An aspartate in a cluster of acidic side chains marks this site on the response regulatory domain of Escherichia coli CpxR. It is the residue that accepts a phosphoryl group when the protein is switched on. Beside it lie several loops and a helix rich in leucine and glutamate.

Target sequence: KILLVDDDRELTSLLKELLEMEGFNVIVAHDGEQALDLLDDSIDLLLLDVMMPKKNGIDTLKALRQTHQTPVIMLTARGSELDRVLGLELGADDYLPKPFNDRELVARIRAIL

The starting design is a 63-residue minibinder that meets this surface with two helices.

Starting sequence: NEERRRRKRRRILMLRIQIKMARRYLRRLRRKRRRSAEDEEDIRFYERHIVEAERELRAVLAQ

Structure prediction before any mutation:
Amino acid sequence: KILLVDDDRELTSLLKELLEMEGFNVIVAHDGEQALDLLDDSIDLLLLDVMMPKKNGIDTLKALRQTHQTPVIMLTARGSELDRVLGLELGADDYLPKPFNDRELVARIRAIL
Amino acid sequence: NEERRRRKRRRILMLRIQIKMARRYLRRLRRKRRRSAEDEEDIRFYERHIVEAERELRAVLAQ
């Protein structure tokens, strides 16, 4: 079961459909607070967007790591090496730079699960 | 054929995802007060990527 965290409703709808076609169960949170409300023991992996406008993904990861150790893949912009280093230091399990393809996303998910 | 339809749908989804993400990041780069040479290079990269992805999406939808 995957928790997808991103404030873009069109993007989350597209990603949810793609991942469901690959056999994953996906639920969506549109901000870090909603993600914390939805996160429980049934969630096997978080996909967390670094670029969220109200509270960036790094701040969300910090908040989540105070109470949870659920695996996290951060979705980041091309060339955001500093965000990648900070995310890994804060407990992200992997980063996936944008643009990515479906094979890359699915492969990284399967590697963590 | 059902497998062929699923591959087509997956490709459409991935192209739409790539365009959406590229546009979002491009907007953020364009709003920066101070842009590095890497930022300017990334802007050109995403501009080309969007054009190419939109062209490919149109071609797939026409099939």
């Amino acid at each position: 079961k995957i928790l997808l965290v991103d404030d873009d409703r069109e993007l989350t709808s597209l990603l949810k459909e793609l991942l469901e076609m690959e056999g994953f169960n996906v639920i969506v949170a549109h901000d870090g607070e909603q993600a914390l409300d939805l996160l429980d023991d049934s969630i096997d992996l978080l996909l967390l967007d670094v670029m969220m406008p109200k509270k960036n993904g790094i701040d969300t990861l910090k908040a989540l790591r105070q109470t949870h150790q659920t695996p996290v893949i951060m979705l980041t912009a091309r060339g955001s090496e500093l965000d990648r280093v900070l995310g890994l230091e804060l407990g992200a399990d992997d980063y996936l730079p944008k643009p990515f393809n479906d094979r890359e996303l699915v492969a990284r998910i399967r590697a963590i699960l | 054929n059902e497998e062929r339809r699923r591959r087509k749908r997956r490709r459409i989804l991935m192209l739409r995802i790539q365009i959406k993400m590229a546009r979002r990041y491009l907007r953020r780069l364009r709003r920066k007060r101070r842009r590095s040479a890497e930022d300017e290079e990334d802007i050109r990269f995403y501009e080309r990527h969007i054009v190419e992805a939109e062209r490919e999406l149109r071609a797939v939808l026409a099939q």

Every structure and outcome here comes from computational prediction of the interface, with nothing measured in the lab.

## Round 1: M21Q

Is binding impaired by M21Q?

Result: Not at all; predicted binding is enhanced. On binder helix 1, glutamine rests against target L11, K98 and F100, just as methionine does, and binder Q18 gains contact with target P99. A polar amide may be a better neighbour for the charged lysine. M21Q joins the running best.

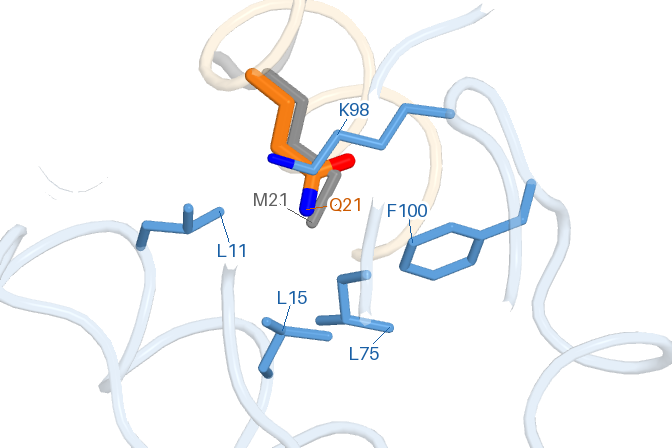
M21Q, with the old side chain in gray, the new in orange, and target L11, L15, L75, K98 and F100 in blue. Here and below, any dashes link polar atoms that lie close in one sampled model; only those that persist from model to model count as bonds in the text.

## Round 2: L13H/R28I

Would L13H/R28I make the binder better?

Result: Probably not; predicted binding looks far worse. In the running best, binder L13 lies against target E17 and L18, while binder R28 hydrogen-bonds to the target's M51 backbone. The variant cannot be placed reliably, so neither substitution can be singled out.

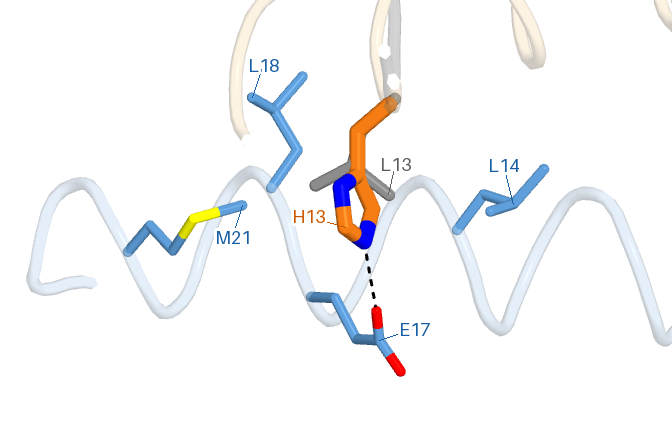
L13H beside target L14, E17, L18 and M21.

## Round 3: L13Y/R24Y

What's the likely effect of L13Y/R24Y?

Result: A large predicted loss in binding, with no dependable pose. Binder R24 normally forms salt bridges with target D6, D7 and D49, which neutral tyrosine cannot reproduce. The bulkier ring at binder position 13 may also contribute.

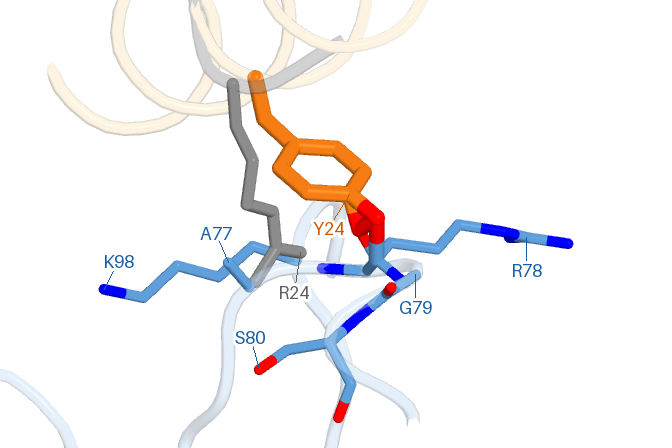
R24Y, with the old binder laid onto the new pose, near target A77, R78, G79, S80 and K98.

## Round 4: I17M/Y25W/E38I

Is I17M/Y25W/E38I enhancing, neutral or detrimental for affinity?

Result: Strongly detrimental, as modelled. Binder M17 keeps the target's four leucines and adds F100, W25 adds target K98, and I38 on helix 2 has no lasting partner. Meanwhile, binder M14 loses target F100 and D102, and binder R9 loses target M21. The larger side chains may disturb the seating of helix 1.

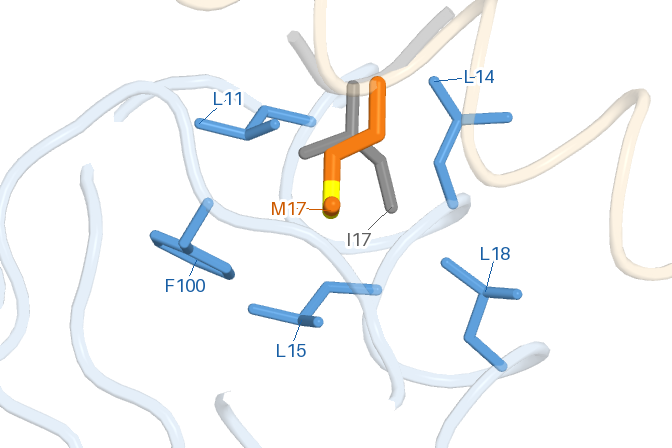
I17M among target L11, L14, L15, L18 and F100.

## Round 5: Q18Y/Q21W/R24K

Would Q18Y/Q21W/R24K be preferred over the running best?

Result: No, the running best is predicted to bind better. Binder Y18 gives up glutamine's hydrogen bond to the target's F100 backbone. W21 additionally reaches target L15, and K24 retains all three aspartate salt bridges. The missing hydrogen bond is one plausible cost, though it is not isolated here.

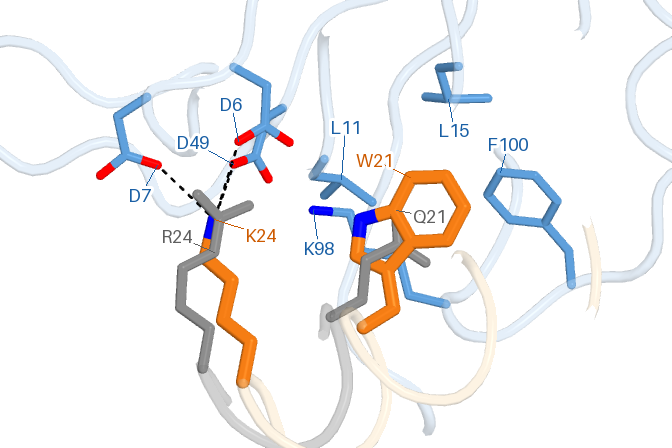
R24K and Q21W with target D6, D7, L11, L15, D49, K98 and F100.

## Round 6: I17L/R28A/E40L

Is I17L/R28A/E40L worse at binding than the running best?

Result: Yes, it is predicted to be worse. Binder L17, branched differently from isoleucine, loses target L14, and A28 is too short to hold target M51. Binder position 40 has no stable target contact either way, making the other two substitutions likelier causes.

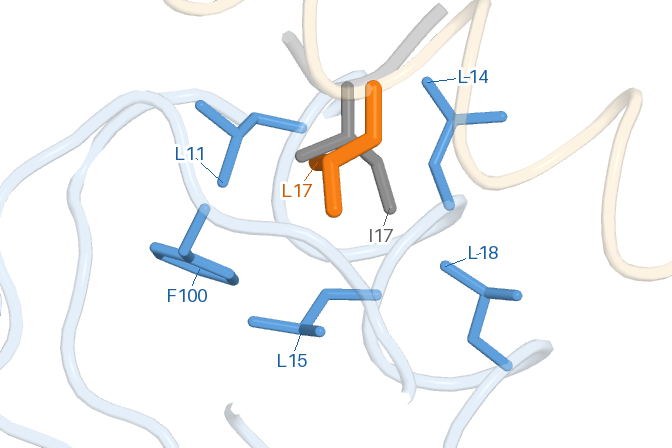
I17L among target L11, L14, L15, L18 and F100.

## Round 7: I17E/K20Q/Q21M

Is binding impaired by I17E/K20Q/Q21M?

Result: Yes, severely in the prediction, which finds no convincing pose. Binder position 17 acquires a charge where it had faced the target's leucines, position 20 loses the charge that paired with target D8 and E10, and Q21M undoes round 1. All three could hurt, and burying a carboxylate is generally expensive.

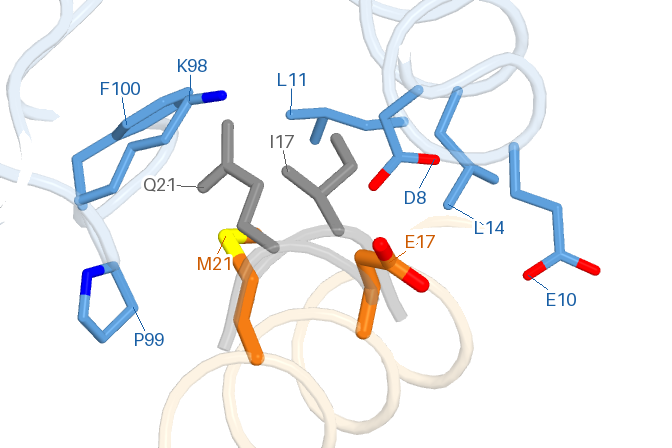
I17E and Q21M with target D8, E10, L11, L14, K98, P99 and F100.

## Round 8: R28A

Would R28A alone make the binder better?

Result: Probably not; modelled binding looks worse. The arginine on binder helix 1 both lies against target M51 and hydrogen-bonds to its backbone, whereas alanine only grazes it. Holding this loop appears to take reach and a hydrogen-bond donor.

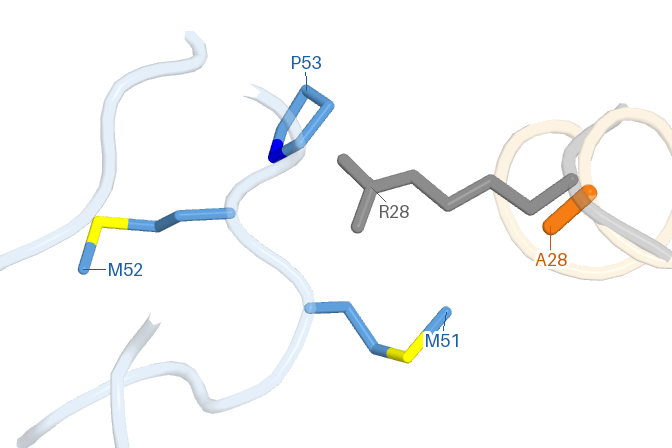
R28A beside target M51, M52 and P53.

## Round 9: H49F

What's the likely effect of H49F?

Result: A predicted loss in binding. Either ring on binder helix 2 sits against target P99, so that contact does not explain it. Nearby, binder F45 loses P99 and binder Y46 loses its hydrogen bond to the target's R78 backbone, suggesting that phenylalanine unsettles its neighbours.

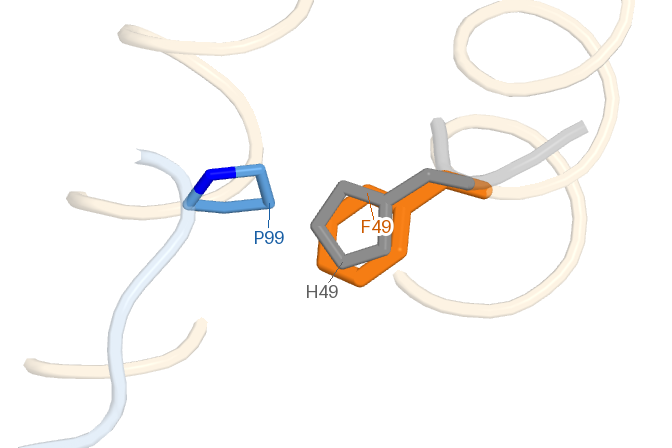
H49F next to target P99.

## Round 10: M14A

How does M14A classify for affinity: enhancing, neutral or detrimental?

Result: Detrimental, by computation. Binder M14 spans target F100, N101 and D102, but alanine reaches only D102. Binder Q18 also loses its contact with target P99 and its bond to the F100 backbone. A long side chain at position 14 may steady the binder along this whole stretch.

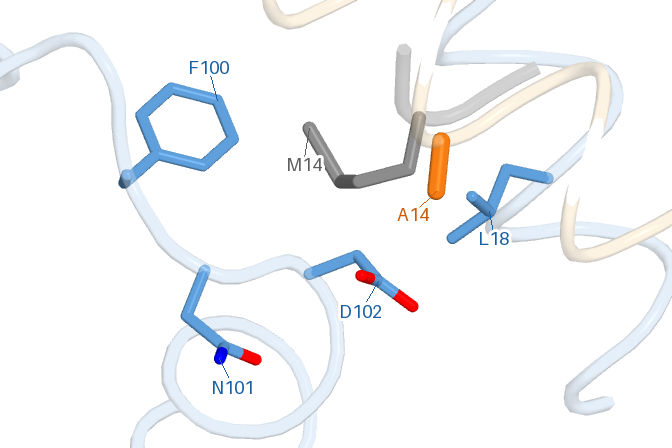
M14A with target L18, F100, N101 and D102.

## Round 11: R9L/R28A

Would R9L/R28A be preferred for engaging the target?

Result: No, the running best is expected to bind better. Binder L9 still touches target M21 but forfeits the salt bridge to E17, and A28 again gives up the bond to target M51. Since R28A is harmful alone, the effect of R9L remains uncertain.

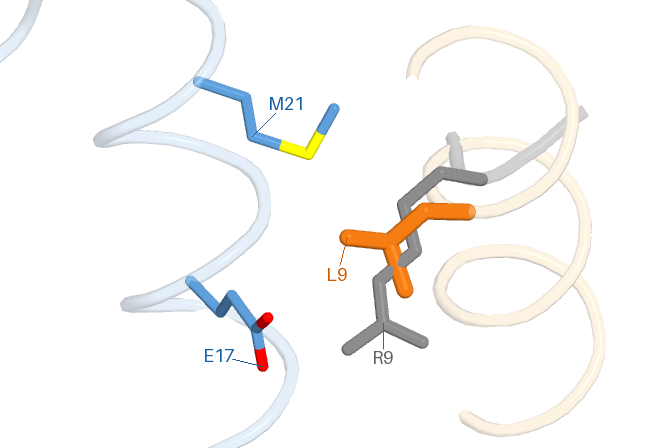
R9L beside target E17 and M21.

## Round 12: R6M/M14L/Y46F

Does R6M/M14L/Y46F bind worse than the running best?

Result: No, their predicted binding is comparable. Binder M6 trades a backbone hydrogen bond for packing at target M21, and binder L14 keeps only target N101. Without a hydroxyl, F46 loses bonds to the target's R78 and K98 backbones but lies against R78, K98 and P99. New packing may offset the losses. The running best stays unchanged.

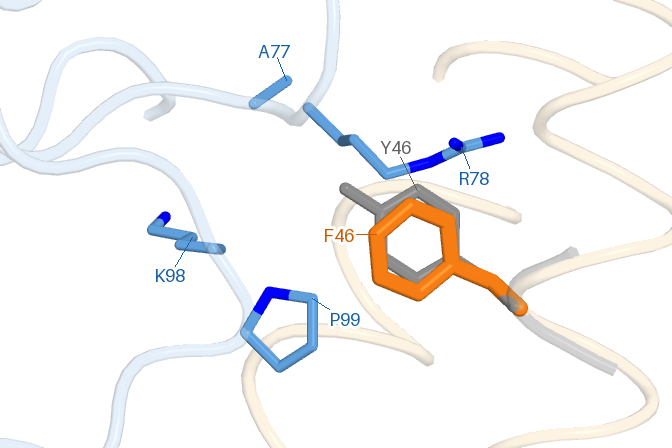
Y46F with target A77, R78, K98 and P99.

## Round 13: R9L/K20Q

Is binding impaired by R9L/K20Q?

Result: Yes, predicted binding is impaired. Binder L9 drops the salt bridge to target E17, while Q20 replaces bridges to target D8 and E10 with a hydrogen bond to D8. Binder R16 picks up E10, apparently too little compensation for removing two positive charges opposite an acidic surface.

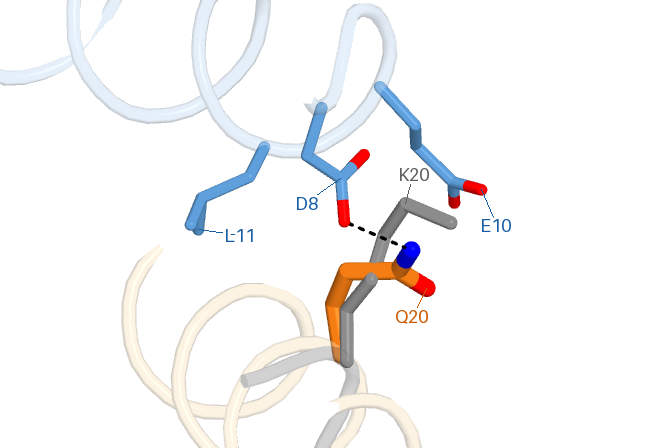
K20Q beside target D8, E10 and L11.

## Round 14: L13F/I17V

Would L13F/I17V improve the binder?

Result: Probably not; computed binding is far worse, and no trustworthy pose emerges. Both binder positions normally face the target's leucine-rich helix, and both remain hydrophobic, one growing and the other shrinking. Shape seems to matter here, though the blame cannot be divided.

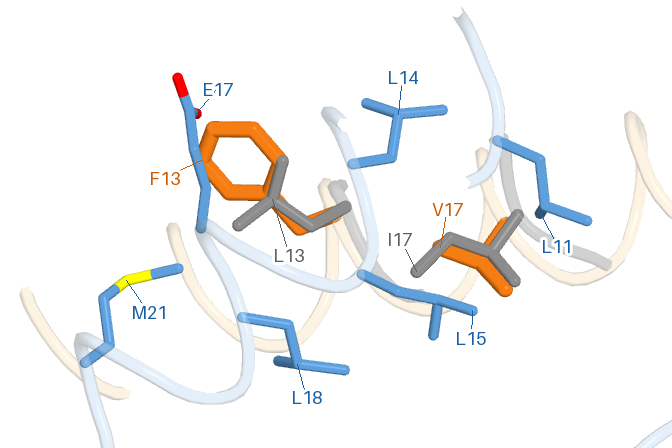
I17V and L13F with target L11, L14, L15, E17, L18 and M21.

## Round 15: Q21M/H49T

What's the likely effect of Q21M/H49T?

Result: A loss in binding is expected. Binder M21 keeps the same target neighbours but reverses round 1, and the short T49 only brushes target P99. Binder R24 also loses its bridge to target D7. The reversion alone could account for the outcome.

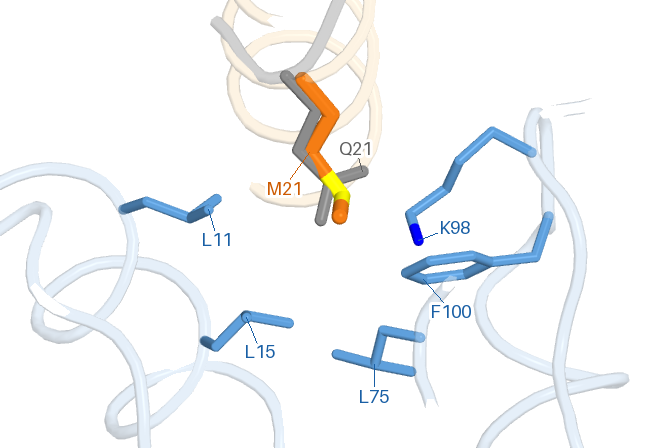
Q21M among target L11, L15, L75, K98 and F100.

## Round 16: K20R/D42N

Is K20R/D42N enhancing, neutral or detrimental for affinity?

Result: Slightly enhancing, as predicted. Binder R20 keeps the salt bridges to target D8 and E10 and adds packing against D8, perhaps through its broader charged group. On helix 2, N42 swaps a salt bridge with target R78 for a hydrogen bond. Both substitutions join the running best.

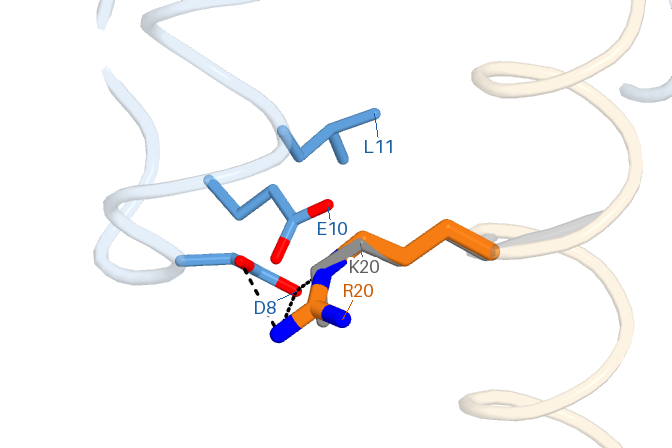
K20R beside target D8, E10 and L11.

## Round 17: R10K/E38S/D39E

Would R10K/E38S/D39E be preferred over the running best?

Result: Yes, it is predicted to bind better. Binder K10 keeps target L18 and the E22 salt bridge, leaves D102 and gains M21, concentrating its contacts on one target helix. Binder S38 and E39 have no persistent target partners. The contacts do not clearly explain the gain, and all three substitutions carry forward.

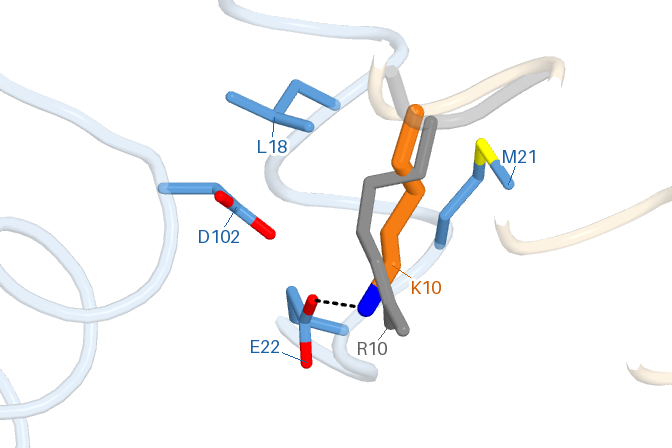
R10K with target L18, M21, E22 and D102.

## Round 18: R20Q/Y25Q/H49M

Is R20Q/Y25Q/H49M worse at binding than the running best?

Result: Yes, far worse in the model. Binder Q20 loses the salt bridges to target D8 and E10, and Q25 scarcely reaches target M51 and A77, where the tyrosine ring rested. M49 still meets target P99. Losing charge and aromatic packing together is a plausible cause.

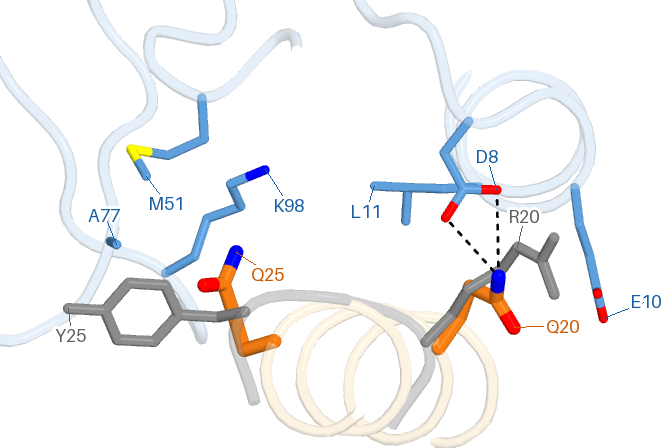
R20Q and Y25Q with target D8, E10, L11, M51, A77 and K98.

## Round 19: N42D

Is binding impaired by N42D?

Result: No, predicted binding is preserved. Binder N42 hydrogen-bonds to target R78, including its backbone, while aspartate now makes only glancing contact. Those bonds seem to add little, which hints that K20R supplied the slight gain in round 16. The running best keeps N42.

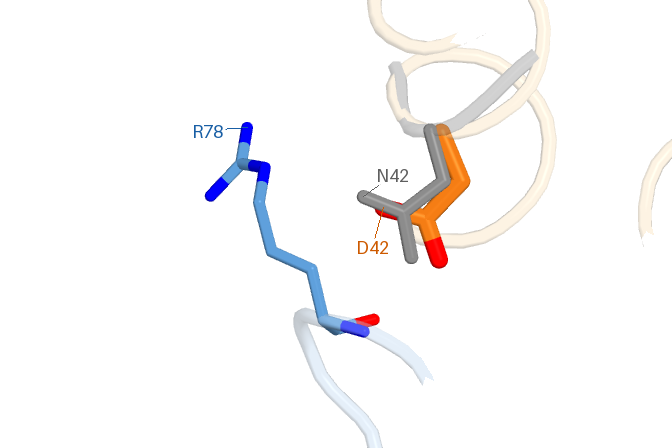
N42D next to target R78.

## What this target wants

The overall best is the round 17 design, R10K/K20R/M21Q/E38S/D39E/D42N. It is predicted to bind far better than the start, with moderate confidence in the modelled interface.

Final sequence: NEERRRRKRKRILMLRIQIRQARRYLRRLRRKRRRSASEEENIRFYERHIVEAERELRAVLAQ

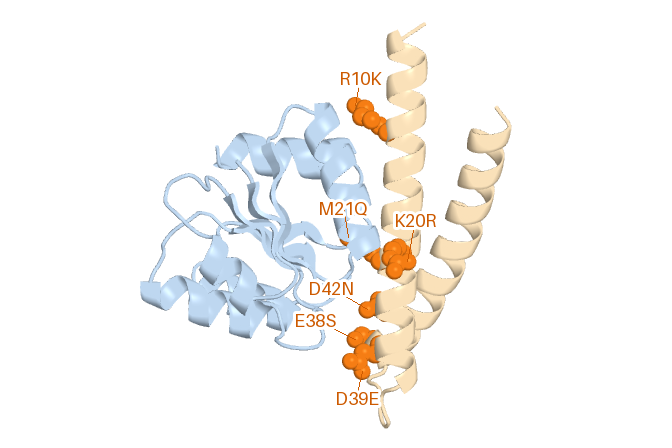
The final complex, with the target pale blue, the binder pale orange and side chains that differ from the start as orange spheres.

The predictions favor a closely fitted hydrophobic centre on binder helix 1, with L13 and I17 against the target's leucines. Every variant altering either fares worse, though always alongside other substitutions. Around that centre they favor positive charge: binder R9 for target E17, K10 for target E22, R20 for target D8 and E10, and R24 for the aspartate cluster.

Along the target's loops, the favored binder residues are a sizeable hydrophobic side chain at 14, glutamines at 18 and 21, tyrosine at 25 and arginine at 28. On helix 2, histidine is preferred to phenylalanine at 49, while 42 accepts asparagine or aspartate and 46 appears to tolerate losing its hydroxyl.

The predictions argue against trimming binder positions 14 or 28 to alanine and, less directly, against neutralizing 20 or 24, putting rings at 13, or changing the shape or charge of 17.